# Substitutions in a nanobody designed against a luciferase-like monooxygenase

The target was a luciferase-like monooxygenase from Actinomycetes, or possibly one domain of it.

Target sequence: MYSRRHIDLLRVVSADVVVAEDEATARELATGYGLWVRSIRSGEGAIPFPTPDEARAHHWSAADRELVADRTQTQFVGSPAGVADQLEVLRDATGADELLITTITHDHADRVRSYELLAEEWARR

Starting nanobody, numbered sequentially along the chain: QVQLQESGGGLVQPGGSLRLSCAASGTIFSLFSTGWYRQAPGKERELVASINYNGILDYAESVEGRFTISRDNVKNTLYLQMNSLKPEDTAMYYCRDFIFDSWGQGTQVTVSS

Modelled complex:
């Protein structure tokens, strides 16, 4: 029987998150994510992360929706407790030894606040 | 790993309804972030409806108001309720789990008079 203990592999799983004090605020901060991913994958180079208004104005073709679905469907957006609960599910489902957390938002202060909120919540667990 | 099995497809007249099911199983069960796709002959596979871990729903414009995605985490089952079916909805329908990038084998929906 093959054993993973004979091969010392560290499983790292990446997760993009946006955390705010409440879920509605987090969702607003995350609105531009799909459009930002699209800009990277469409070959035009990354745009600045959109404001919510810029993102909502974009008309999504079926092709563009598919281009970004894997990222938009796996982003964790919400309150500290809600996101941390889902990250625990992800860790257990994937068998991750570590989670690598990334965040992008329009404003830098929101990005910093997000990491802070998540770190505070994670430390209590 | 997540294993997905679709069911509920069939032949239906225009204006009719069908309910598709996708049973999920695996080492850890959670319909974490999932969706329904469809592919008509000669066309690209398209995302029809999705539901994320927070329960946020998204629908293709062509089905909004007619289709409803839902999940039952106790039964580990994803559903697609399809109402007011049109011939244009004829396709093979697949469920997908975005975390493991897993797909079911598909279930055929045919809308024909």
């Amino acid at each position: 029987m093959y054993s993973r203990r004979h091969i010392d592999l560290l499983r790292v799983v990446s997760a993009d998150v946006v955390v705010a004090e409440d879920e509605a605020t987090a969702r607003e901060l995350a609105t531009g994510y799909g459009l930002w991913v699209r800009s990277i994958r469409s070959g035009e180079g990354a745009i600045p992360f959109p404001t919510p208004d810029e993102a909502r104005a974009h008309h999504w073709s079926a092709a563009d929706r598919e281009l970004v679905a894997d990222r938009t469907q796996t982003q964790f957006v919400g309150s500290p407790a809600g996101v941390a609960d889902q990250l625990e599910v992800l860790r257990d489902a994937t068998g991750a030894d570590e989670l690598l957390i990334t965040t992008i938002t329009h404003d830098h202060a929101d990005r910093v606040r997000s990491y802070e909120l998540l770190a505070e919540e994670w430390a209590r667990r | 790993q997540v294993q997905l099995q679709e069911s509920g497809g069939g032949l239906v007249q225009p204006g009719g309804s069908l309910r598709l099911s996708c049973a999920a199983s695996g080492t850890i069960f959670s319909l974490f972030s999932t969706g329904w796709y469809r592919q008509a002959p000669g066309k690209e596979r398209e995302l029809v409806a999705s539901i994320n871990y927070n329960g946020i729903l998204d629908y293709a414009e062509s089905v909004e108001g007619r289709f409803t995605i839902s999940r039952d985490n106790v039964k580990n089952t994803l559903y697609l309720q399809m109402n007011s079916l049109k011939p244009e909805d004829t396709a093979m329908y697949y469920c997908r789990d975005f975390i493991f990038d897993s797909w079911g084998q598909g279930t055929q929906v045919t809308v024909s008079s």

All structures and binding outcomes here were computed predictions, not measurements.

Round 1. Swapping in p.Tyr53Ile left the nanobody a far stronger predicted binder. In CDR2, Tyr53 had rested against target Gln75, Phe76 and Gln86 and hydrogen-bonded to the backbone of target Val77. Ile53 instead contacted target Gln73, Thr74 and Phe76 and formed a backbone-to-backbone hydrogen bond with Gln73. Binder Asn52 also gained a hydrogen bond and packing with Gln73, and binder Asn54 bonded to the backbone of Gln75. The smaller, branched side chain probably let the loop settle closer. This variant became the template.

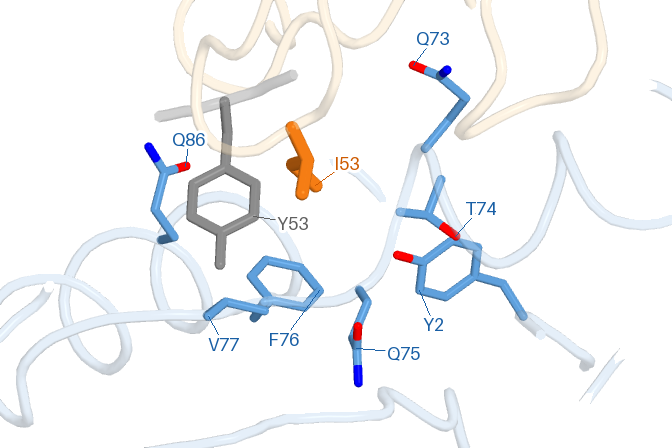
Close-up of p.Tyr53Ile with target Gln73 to Val77 and Gln86, showing the old side chain in gray, the new one in orange and target residues in blue. Throughout, dashed lines are the polar contacts of just the one model drawn; the description keeps to bonds found in a majority of the models.

Round 2. The p.Ile99Asn variant's predicted binding underperformed the template's. Ile99, in CDR3, had sat against target Thr74, which Asn99 only grazed. Binder Asn52 also lost its hydrogen bond to target Gln73, and binder Asp58 its salt bridge with target Arg65. A polar amide was presumably a poor replacement for nonpolar packing. The template was unchanged.

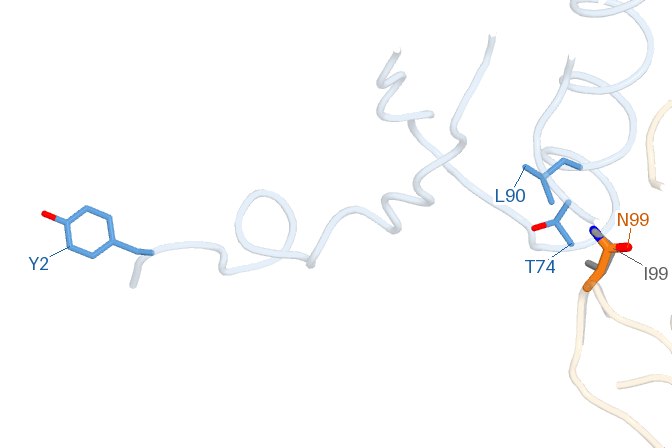
Close-up of p.Ile99Asn with target Tyr2, Thr74 and Leu90.

Round 3. Should p.Phe29Val/p.Ile53Tyr be adopted, the model indicated, the target would be held much more weakly. No reliable pose emerged. Phe29, in CDR1, had made no steady target contact, whereas Ile53 had engaged target Gln73, Thr74 and Phe76. Undoing round 1 was a plausible cause, although the two substitutions were not separated. Neither was kept.

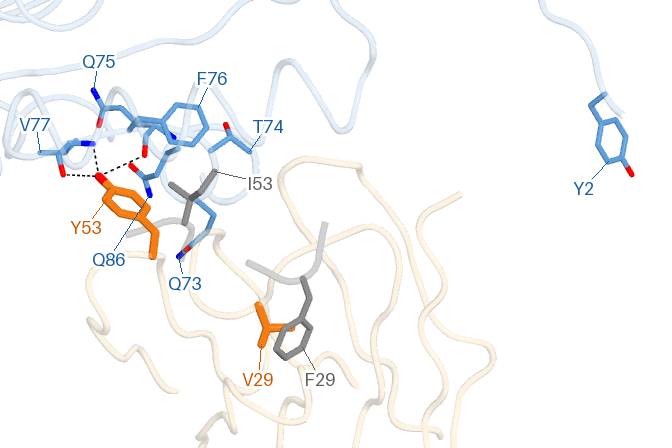
Close-up of p.Phe29Val/p.Ile53Tyr with target Gln73 to Val77 and Gln86.

Round 4. For the p.Asn54Phe variant, the predicted strength of binding shrank sharply. Asn54, in CDR2, had hydrogen-bonded to the backbone of target Gln75 and Val77 and leaned on Val77. With Phe54, the binder could not be placed with confidence. Exposed backbone favors polar partners, and a phenyl ring cannot replace an amide's hydrogen bonds, which likely contributed. Asn54 was retained.

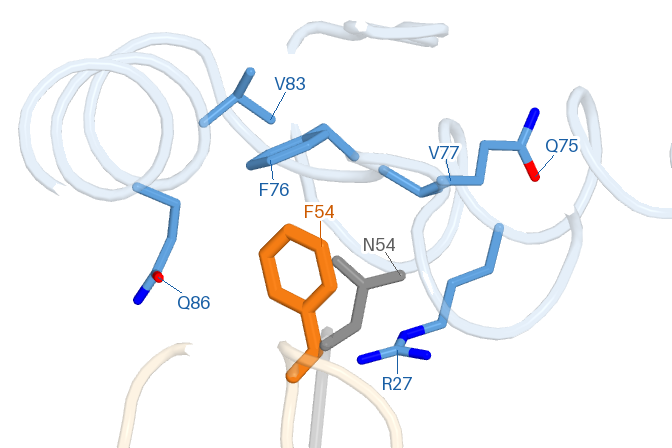
Close-up of p.Asn54Phe with target Gln75, Phe76, Val77 and Gln86.

Round 5. The substitution was p.Arg96Met, and the computed verdict was strongly destabilizing for binding. Arg96, in CDR3, had formed a salt bridge with target Glu66, while Met96 made no lasting contact. Methionine is long and flexible but uncharged, so the result suggested that this acidic part of the target helix needed a positive partner. The template kept Arg96.

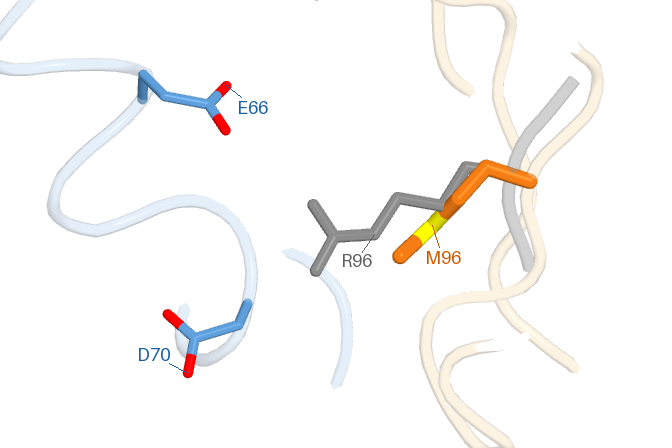
Close-up of p.Arg96Met with target Glu66 and Asp70.

Round 6. The p.Phe100Tyr variant was assessed next, and its predicted binding was much weaker than the template's. Phe100, in CDR3, had lain against target Ala93 and Thr94. Tyr100 exchanged that packing for a hydrogen bond to the backbone of Ala93. Accommodating the hydroxyl may have displaced the ring, and a new hydrogen bond need not repay lost nonpolar contact. The substitution was dropped.

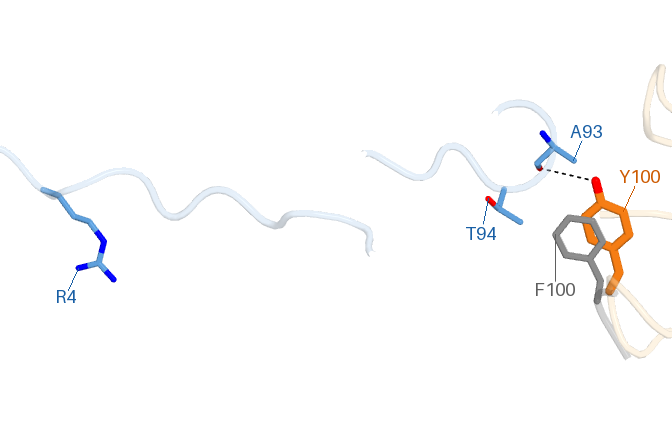
Close-up of p.Phe100Tyr with target Arg4, Ala93 and Thr94.

Round 7. Swapping in p.Tyr59Ser/p.Phe98Leu left a far weaker predicted binder, with no dependable pose. Tyr59, in CDR2, had lacked steady target contacts, but Phe98, in CDR3, had covered target Ala69, Asp70 and Gln73. Losing that ring was the likelier explanation, though this pair alone could not establish it. The template stood.

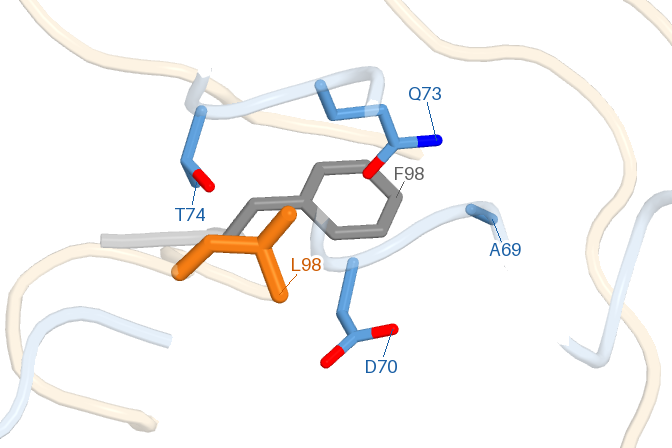
Close-up of p.Phe98Leu with target Ala69, Asp70, Gln73 and Thr74.

Round 8. The p.Asp58Phe variant's predicted binding paralleled the template's. Asp58, in CDR2, had formed a salt bridge with target Arg65, and Phe58 lay against the same arginine. Binder Asn52 lost its hydrogen bond to target Gln73. Arginine can pair with either a carboxylate or an aromatic face, so one interaction may have replaced the other, or neither mattered much. Asp58 stayed.

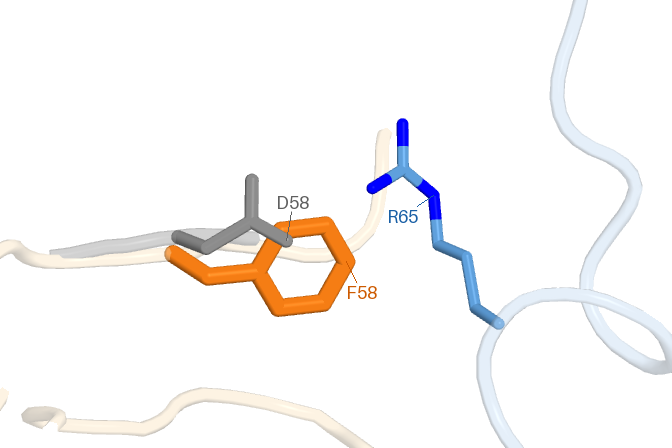
Close-up of p.Asp58Phe with target Arg65.

Round 9. Should p.Ile28Gly/p.Leu31Phe be adopted, the target was expected to be held more tightly. In CDR1, Ile28 had touched target Ala93, and Leu31 had touched target Phe76, Val89 and Leu90. Neither new residue made steady contact. Also lost were the hydrogen bond from binder Asn52 to target Gln73, the salt bridge from binder Asp58 to target Arg65, and the packing of binder Ile99 on target Thr74. The contacts did not explain the gain, and neither substitution could be credited alone. Both entered the template.

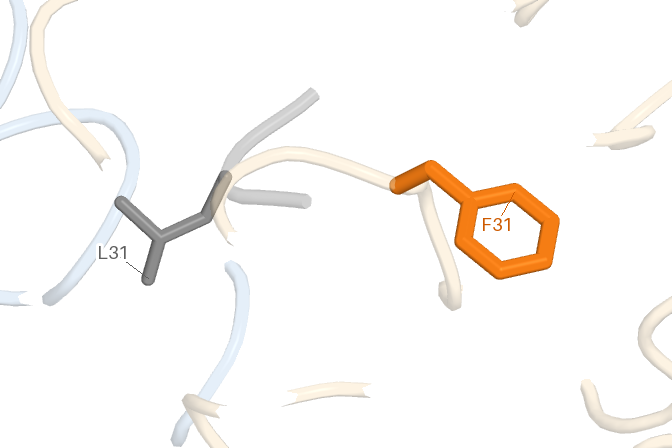
Close-up of p.Leu31Phe, with the old binder laid onto the new pose and no target residue near enough to draw.

Round 10. For the p.Phe98Leu variant, the predicted strength of binding fell steeply, and no trustworthy pose was found. Phe98 had still spanned target Ala69, Asp70 and Gln73. Made alone, this substitution showed that a hydrophobic side chain was not sufficient here. The broad, flat ring probably covered the helix surface in a way leucine could not. Phe98 remained.

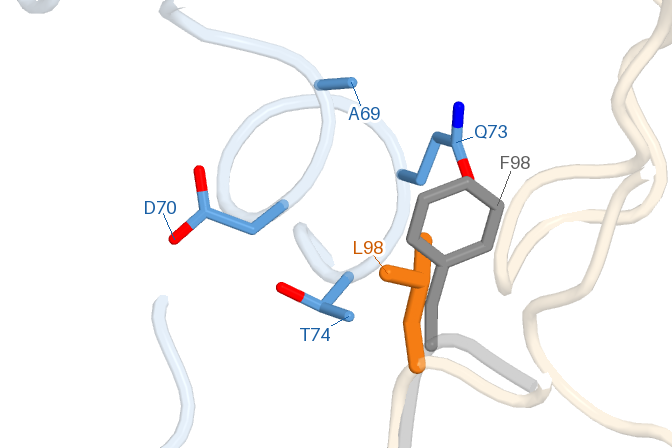
Close-up of p.Phe98Leu with target Ala69, Asp70, Gln73 and Thr74.

Round 11. The substitution was p.Phe32Leu, and the computed verdict was stabilizing for binding. This CDR1 position rested on target Val89 both before and after, so the contacts offered no clear reason. Leucine may simply have fitted the small aliphatic partner better than a rigid ring did. Leu32 was carried into the template.

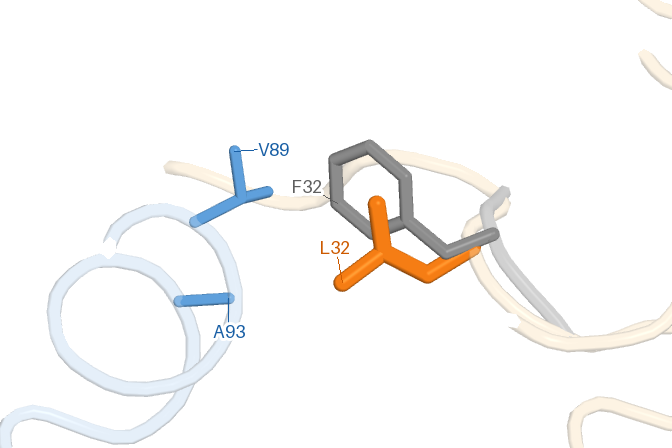
Close-up of p.Phe32Leu with target Val89 and Ala93.

Round 12. Assessed here was p.Asn54Ile/p.Arg96Met, whose predicted binding was far weaker than the template's. Ile54 touched target Phe76, Val77 and Gln86 but lacked Asn54's hydrogen bonds to the backbone of Gln75 and Val77. Met96 again forfeited the salt bridge with target Glu66. Binder Ile53 gained packing on target Gln73 but lost a hydrogen bond to Gln86. Since p.Arg96Met had been costly by itself, the share due to Ile54 was unknown. Both were discarded.

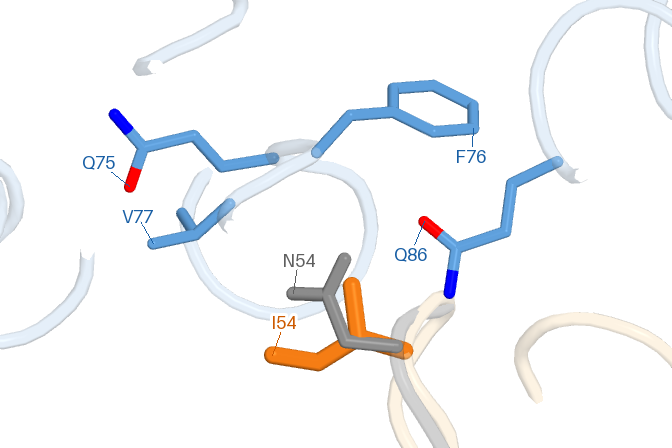
Close-up of p.Asn54Ile with target Gln75, Phe76, Val77 and Gln86.

Round 13. Swapping in p.Ile53Phe/p.Phe100Leu left a much weaker predicted binder. Phe53 touched target Thr74, Phe76 and Gln86 but lacked Ile53's backbone hydrogen bonds to Gln73 and Gln86, while Leu100 contacted target Thr94 as Phe100 had. Binder Asn52 came away from Gln73, and binder Asn54 from Gln75 and Phe76. New polar contacts from binder Ser33, Asn54 and Asp58 to target Gln73, Glu23 and Arg65, respectively, did not compensate. The changes pointed toward CDR2 without clearing Leu100. The template was kept.

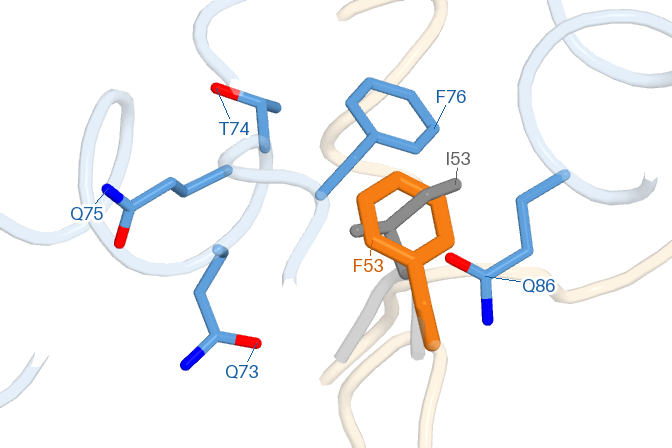
Close-up of p.Ile53Phe with target Gln73 to Phe76 and Gln86.

Round 14. The p.Ser33Trp variant's predicted binding fell far short of the template's. Ser33, in CDR1, had hydrogen-bonded to the backbone of target Gln73, whereas Trp33 yielded no credible pose. A serine that reaches the target's backbone lies close to it, so there was probably no room for an indole. Ser33 was retained.

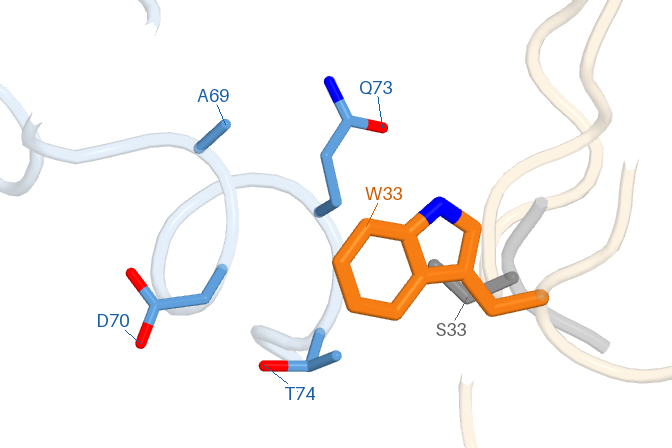
Close-up of p.Ser33Trp with target Ala69, Asp70, Gln73 and Thr74.

Round 15. Should p.Phe31Leu/p.Ile53Tyr be adopted, the target was expected to be held far more weakly. Neither residue at binder position 31 made steady contact. Tyr53 touched target Thr74, Phe76 and Gln86 but lost the backbone hydrogen bonds to Gln73 and Gln86. Binder Asn52 and Asn54 shed the same contacts as in round 13, while binder Ile56 gained one with target Arg27. This again suggested that a ring at 53 unsettled CDR2, although Leu31 may have contributed. Neither was adopted.

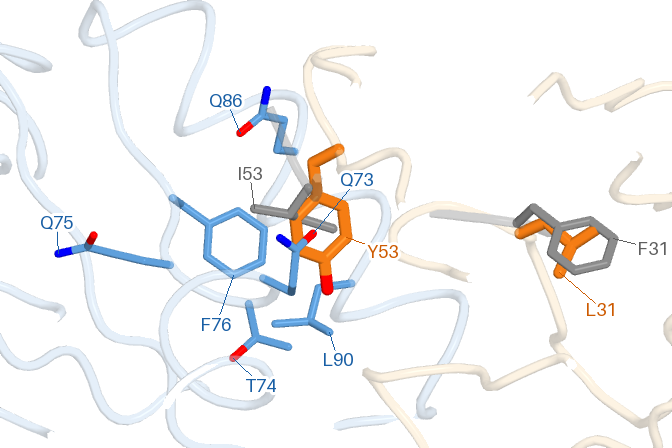
Close-up of p.Phe31Leu/p.Ile53Tyr with target Gln73 to Phe76, Gln86 and Leu90.

Round 16. For the p.Ile53Phe variant, the predicted strength of binding shrank greatly. Phe53 kept the backbone hydrogen bond to target Gln86 but lost the one to Gln73. Once more, binder Asn52 left Gln73, and binder Asn54 left target Gln75 and Phe76. New contacts from Asn54 to Gln86 and from binder Ile56 to target Arg27 did not make up the loss. Because phenylalanine alone sufficed, the difficulty at 53 was probably the ring's bulk rather than tyrosine's hydroxyl. Ile53 stayed.

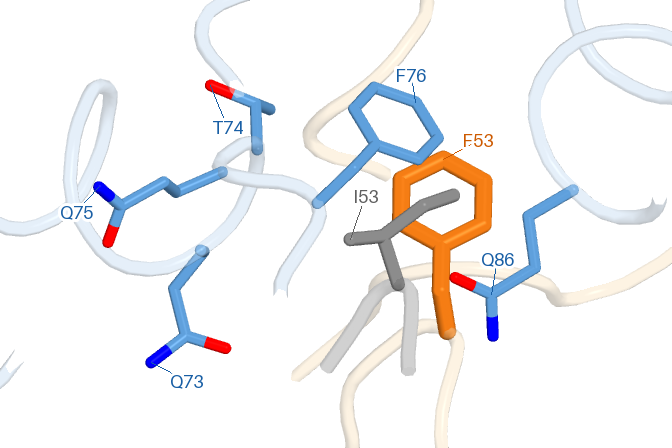
Close-up of p.Ile53Phe with target Gln73 to Phe76 and Gln86.

The best design was the template from round 11, carrying p.Ile28Gly/p.Leu31Phe/p.Phe32Leu/p.Tyr53Ile. Its interface was confidently modelled, and its predicted binding far exceeded that of the starting nanobody.

Final sequence: QVQLQESGGGLVQPGGSLRLSCAASGTGFSFLSTGWYRQAPGKERELVASININGILDYAESVEGRFTISRDNVKNTLYLQMNSLKPEDTAMYYCRDFIFDSWGQGTQVTVSS

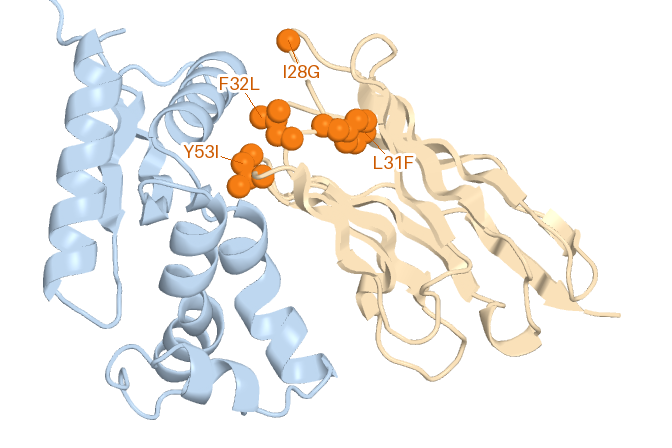
The whole final complex, with the target in pale blue, the binder in pale orange and side chains that differ from the start as orange spheres.

The predictions favored a close fit along target Gln73 to Val77. This called for a compact, branched isoleucine at binder position 53, a hydrogen-bonding asparagine at 54 and a small serine at 33, with binder Ser50 and Asn52 also meeting Gln73. On the adjoining helix, target Glu66 favored a positive Arg96, accompanied by framework Tyr37, while target Ala69, Asp70 and Gln73 favored the ring of Phe98. Target Val89, Leu90 and Thr94 were best served by the binder's nonpolar Leu32, Ile99 and Phe100. Binder position 58 tolerated either aspartate or phenylalanine, and Gly28 and Phe31 were supported only as a pair.

The predictions argued against aromatic rings at binder positions 33, 53 and 54, losing the charge at 96, reducing Phe98 to leucine, and adding polar groups at 99 or 100.